Scientist: The target is the nitrate/nitrite transporter NrtS from Ruegeria arenilitoris: MAKFLNLAMQPSVMRRAGRIALIIGSVFFLINYADKLIAGTITRPEIIKAMVSYCVPYCVSTYSSVMAVIESESA

The starting design is a 72-residue minibinder: SESAMEEFLNDPQIKLQIKLSLFIALGEMAEDKFEKIVKSGGKDKKAIAMYKKFMAEQEEVGKEIPEVLKQL

Co-folded model of the target and the binder:
Amino acid sequence: MAKFLNLAMQPSVMRRAGRIALIIGSVFFLINYADKLIAGTITRPEIIKAMVSYCVPYCVSTYSSVMAVIESESA
Amino acid sequence: SESAMEEFLNDPQIKLQIKLSLFIALGEMAEDKFEKIVKSGGKDKKAIAMYKKFMAEQEEVGKEIPEVLKQL
Repeated sequence: MAKFLNLAMQPSVMRRAGRIALIIGSVFFLINYADKLIAGTITRPEIIKAMVSYCVPYCVSTYSSVMAVIESESA
Repeated sequence: SESAMEEFLNDPQIKLQIKLSLFIALGEMAEDKFEKIVKSGGKDKKAIAMYKKFMAEQEEVGKEIPEVLKQL
């Protein structure tokens, strides 16, 4: 647990995860909710789902990057 | 709950987000190793092995993306 968190908080890992989250999260947000946002009809459950759309890519990138570092160290 | 997590992970849109994110991350990790290979003049055997691994994984994920798109 502590090793995973230490690696996940490395600037290079966080920078990659943030970039991927912004790209993927924003694409899906626009596809799903842009019309509702412009019309002012977006609901609280939809905002929560939009936030999840950013969290998922962030977590996937972080996990992948950390596992790659661990694998590199054990090889 | 466990049932809610299973429903969340079975959503085709969530699956697509996961696979696209992984595809991009693998490509960037491969690019990082490619730069190490070039800087070492092809002598960094570990970087070559990691590069090949990431490219193979990225190709596999890339094959899966069209299948997930069909579920939308």

How does it sit?

Colleague: All structures and changes in binding here are computed, not measured. Binder helix 2 lies along a hydrophobic stretch of the target that includes I20, I24, F28, P57 and V60, and its E28 and D32 pair with target arginines. Helix 1 places F8 against target V52 and V56, while helix 3 reaches target A68, E71 and S72.

Scientist: What does L22E/F54L do?

Colleague: It is predicted to diminish binding. Binder L22 grazes target V60 and S64, and F54 rests on target A68. The mutant cannot be placed reliably, so a cost from putting charge near valine or removing the aromatic ring is only conjecture.

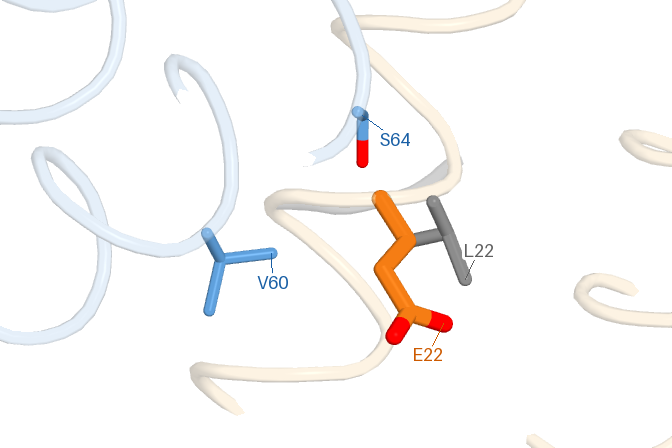
L22E near target V60 and S64, with the old side chain gray, the new one orange and target residues blue. Throughout, dashed lines are the polar contacts of just the one model drawn; the description keeps to bonds found in a majority of the models.

Scientist: And I24M/E60K?

Colleague: Predicted affinity rises, making this the running best. Binder M24 keeps the isoleucine's contacts with target I20 and I24 and adds I23, while binder A25 now meets target S61. Binder position 60 has no lasting contact either way, so methionine's longer, flexible chain is the likelier cause.

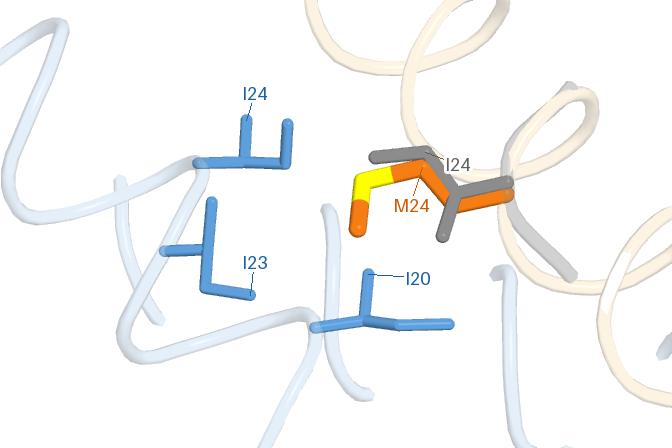
I24M beside target I20, I23 and I24.

Scientist: What about adding Q13Y/E28Q?

Colleague: Predicted affinity falls sharply. Tyrosine still touches target F28 but loses glutamine's hydrogen bond to target N32. Binder Q28 lies against target R16 and I20 but, being neutral, gives up the salt bridges to R16 and R19. Either polar loss could matter.

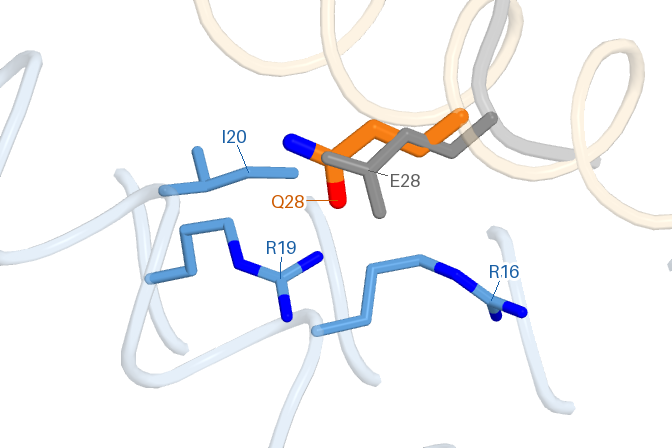
E28Q with target R16, R19 and I20.

Scientist: How does Q17M/I18F fare?

Colleague: Predicted affinity decreases. Methionine stays on target F28 and trades target I24 for S53, while phenylalanine meets target V60 just as isoleucine does. The larger ring finds no new partner, though the contacts leave the cause unclear.

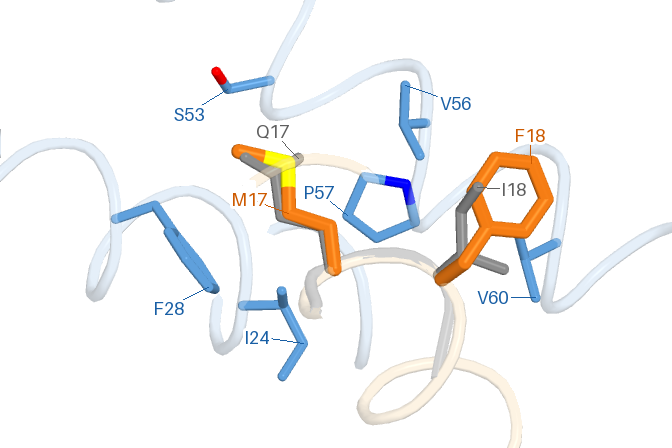
Q17M/I18F among target I24, F28, S53, V56, P57 and V60.

Scientist: What happens with L22A/A25S?

Colleague: The pair is predicted to diminish binding greatly. The contacts don't explain it: binder position 22 still skims target V60 and S64, and position 25 still sits on target S61. Perhaps burying a hydroxyl is costly, or the leucine supports the binder's fold.

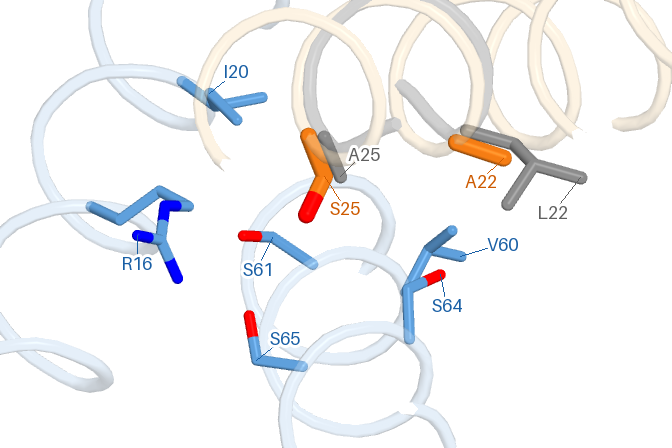
L22A/A25S near target V60, S61 and S64.

Scientist: And M29T/M50L?

Colleague: Predicted affinity falls. Binder M29 spans target S64 and A68, whereas the shorter threonine reaches only A68. Leucine preserves helix 3's contact with target S72. Lost reach is plausible, but the mutations aren't separated.

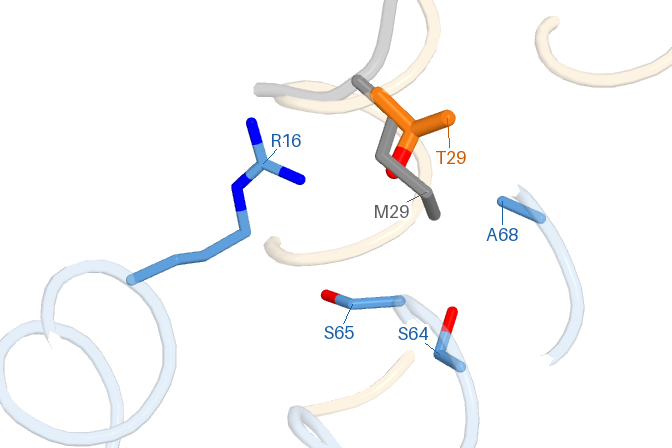
M29T with target R16, S64, S65 and A68.

Scientist: What comes of L16Y/K53L?

Colleague: A large decrease in predicted affinity. In the running best, L16 leans on target F28 and K53 forms a salt bridge with target E71. Leucine cannot supply that charge, but with no dependable placement for this design, the explanation stays tentative.

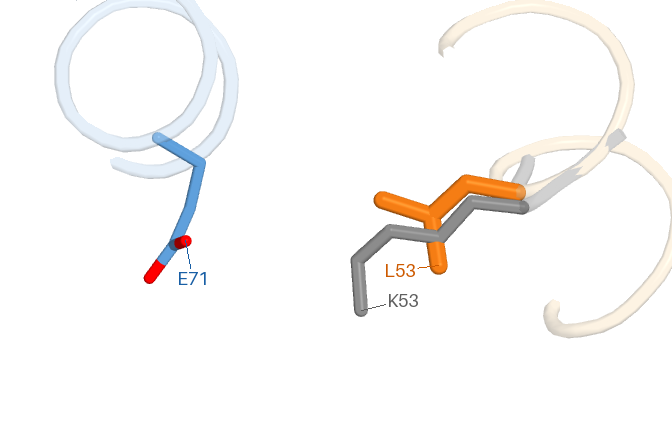
K53L beside target E71.

Scientist: How about K46M/M50L?

Colleague: It is predicted to diminish binding. Binder K46 donates a hydrogen bond to the backbone of target S72; methionine's side chain cannot, and touches target A75 instead. Binder L50 stays on S72, but both designs containing it lose ground, so it may share responsibility.

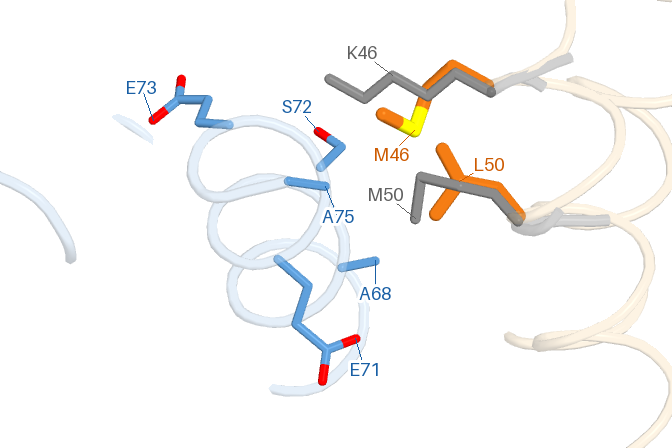
K46M/M50L near target A68, E71, S72, E73 and A75.

Scientist: What does S21G/L26H do?

Colleague: It is predicted to boost binding greatly, and becomes the running best. Binder S21 presses against target P57 and V60, whereas glycine only brushes I20, I24 and V60. Nearby, binder L20 gains target I24, L22 settles on target V60, and Q17 exchanges target I24 for V56. Removing the side chain may let helix 2 nestle closer. Histidine adds just a faint touch on target S64, where leucine has no stable contact.

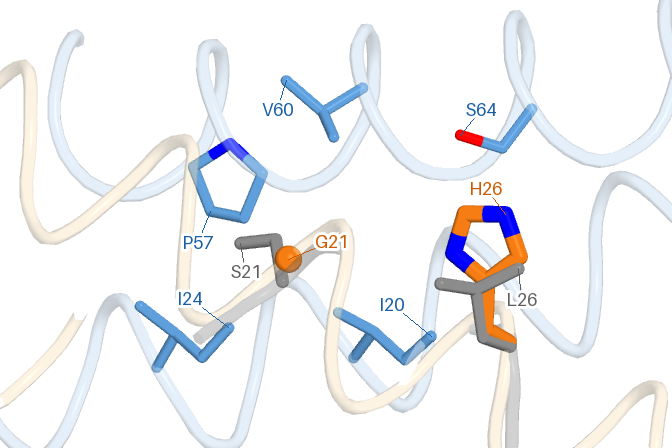
S21G/L26H with target I20, I24, P57, V60 and S64.

Scientist: And Q17I/E28D on that background?

Colleague: Predicted affinity falls steeply. Isoleucine adds target I24 and P57 to glutamine's contacts, and aspartate retains the salt bridges to target R16 and R19, but binder Q13 loses its packing against target F28. The branched isoleucine may displace its neighbors, or the shorter acid may pair less comfortably.

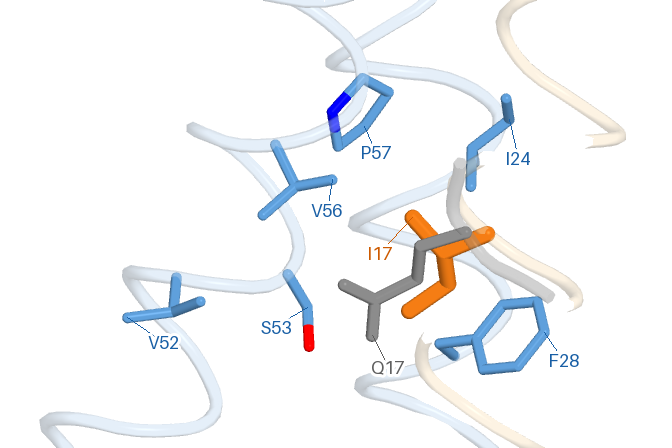
Q17I among target I24, F28, S53, V56 and P57.

Scientist: What about K45E/Q58R?

Colleague: Predicted affinity is essentially unchanged, so the running best stays. Neither helix 3 position holds a target contact before or after, which probably explains why altering their charges is tolerated.

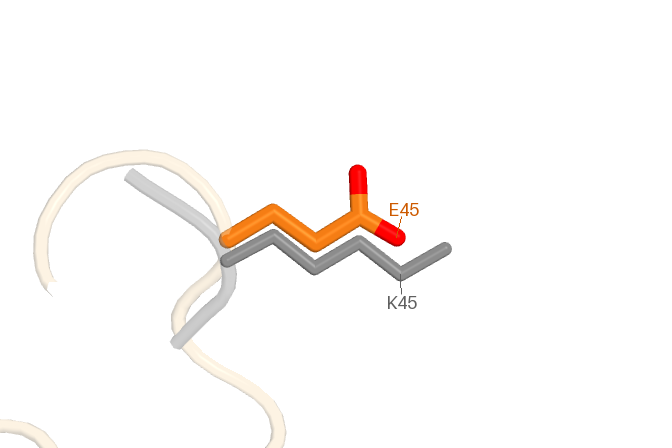
K45E, with no target residue close enough to draw.

Scientist: How does M24T/M29D fare?

Colleague: Predicted affinity decreases. Threonine keeps target I20 but loses I23 and I24, and binder A25 leaves target S61. Aspartate replaces packing against target S64 with a hydrogen bond and forms a salt bridge to target R16. Binder K33, K46 and M50 also gain contacts at target E71 or S72. These additions apparently cannot repay the lost methionine packing.

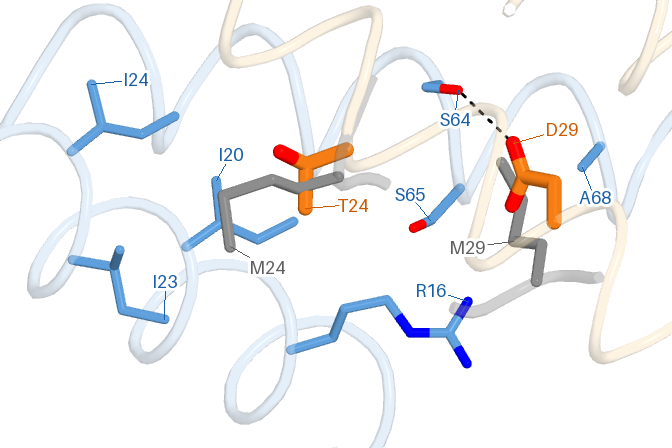
M24T/M29D with target R16, I20, I23, I24 and S64.

Scientist: And Q17I/I18V?

Colleague: That design is predicted to diminish binding substantially. Binder I17 again adds target I24 and P57, V18 keeps target V60, and binder D11 gains a salt bridge to target K49, so the contacts offer no clear reason. Q17I is common to two large drops, which makes it suspect, though neither isolates it.

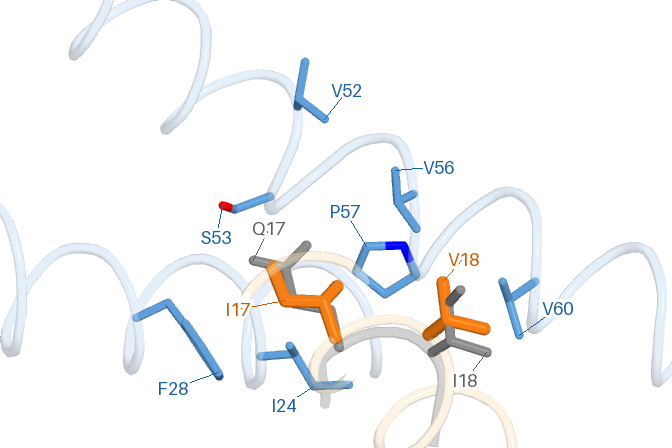
Q17I/I18V near target I24, F28, S53, V56, P57 and V60.

Scientist: What happens with Q13N/G21S?

Colleague: Predicted affinity decreases sharply. The shorter asparagine still touches target F28 but misses the hydrogen bond to target N32. Serine returns to target P57 and V60, and although binder F8 gains target V56, Q17 loses it and L20 loses target I24. That fits serine holding the helix away, though the missing hydrogen bond may contribute too.

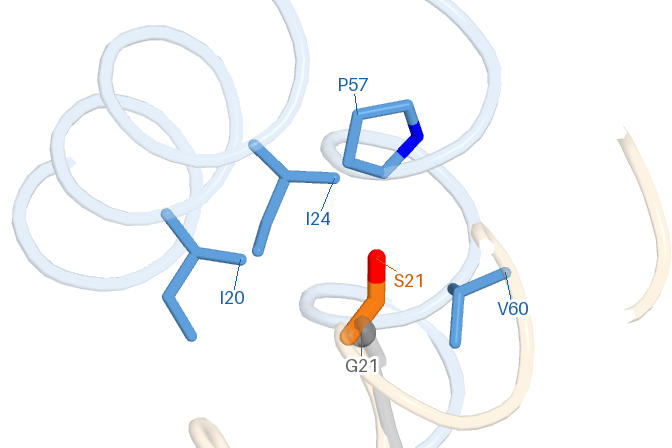
G21S beside target I20, I24, P57 and V60.

Scientist: What about H26V/K46Y?

Colleague: Predicted affinity holds about level, and the running best is retained. Valine grazes target S64 as histidine does. Tyrosine drops the backbone hydrogen bond to target S72, and binder L22 and M50 lose their packing. Both H26 and that bond therefore look dispensable, pointing to glycine as the main source of the earlier gain.

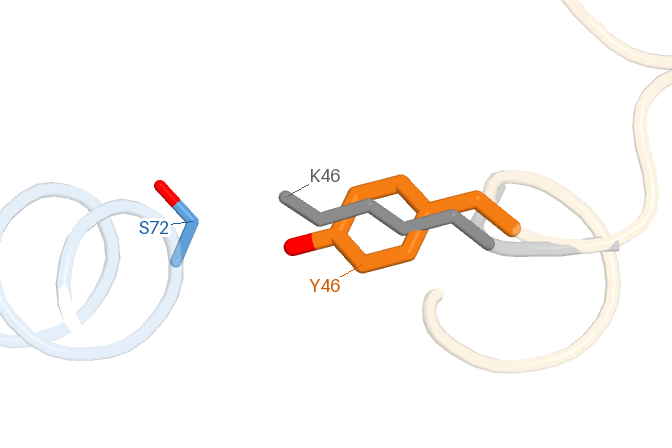
K46Y beside target S72.

Scientist: And F8V/G21L?

Colleague: Predicted affinity falls a long way. In the running best, F8 rests on target V52 and G21 lies close to target I20, I24 and V60. The mutant has no trustworthy bound arrangement. Leucine plausibly crowds that tight spot, and valine may not reach as far as phenylalanine.

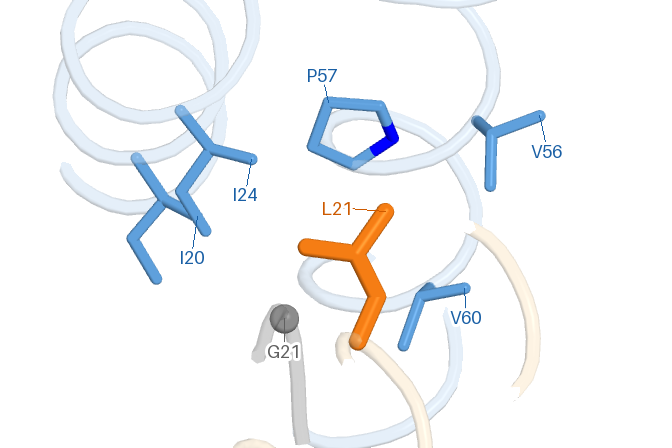
G21L with target I20, I24, V56, P57 and V60.

Scientist: Which design is best overall?

Colleague: The one carrying S21G/I24M/L26H/E60K, with a confidently modelled interface and predicted affinity far above the start: SESAMEEFLNDPQIKLQIKLGLFMAHGEMAEDKFEKIVKSGGKDKKAIAMYKKFMAEQEKVGKEIPEVLKQL

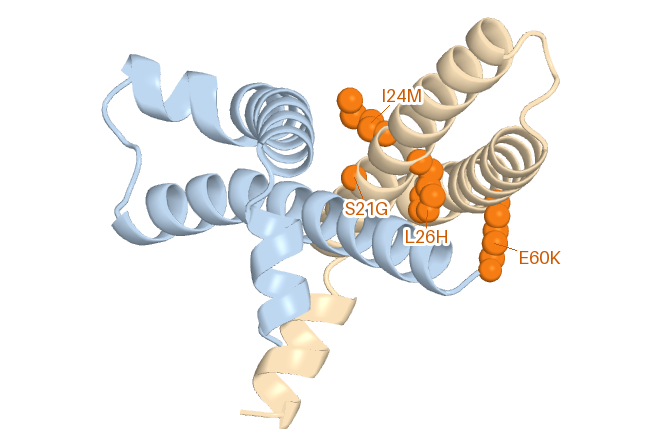
The final complex, with the target pale blue, the binder pale orange and S21G/I24M/L26H/E60K as orange spheres.

Scientist: So what does this target want from a binder?

Colleague: The predictions favor a closely seated helix 2, with glycine at binder position 21, alanine at 25, and methionine at 24 reaching target I20, I23 and I24. Binder L16, I18, L20 and L22 supply the surrounding hydrophobic packing, supported by F8, M29, M50 and F54. They also favor glutamine at binder positions 13 and 17, the former bonding to target N32, and complementary charges: binder E28 and D32 facing the target arginines, and K53 facing target E71.

They disfavor larger residues at binder position 21, isoleucine at 17, shortened methionines and removal of the charges at 28 and 53, while positions 26, 45 and 58 appear tolerant. Because the mutations come in pairs, these individual preferences remain inferences. Extra contacts alone do not ensure higher predicted affinity; how the whole helix fits seems to matter more.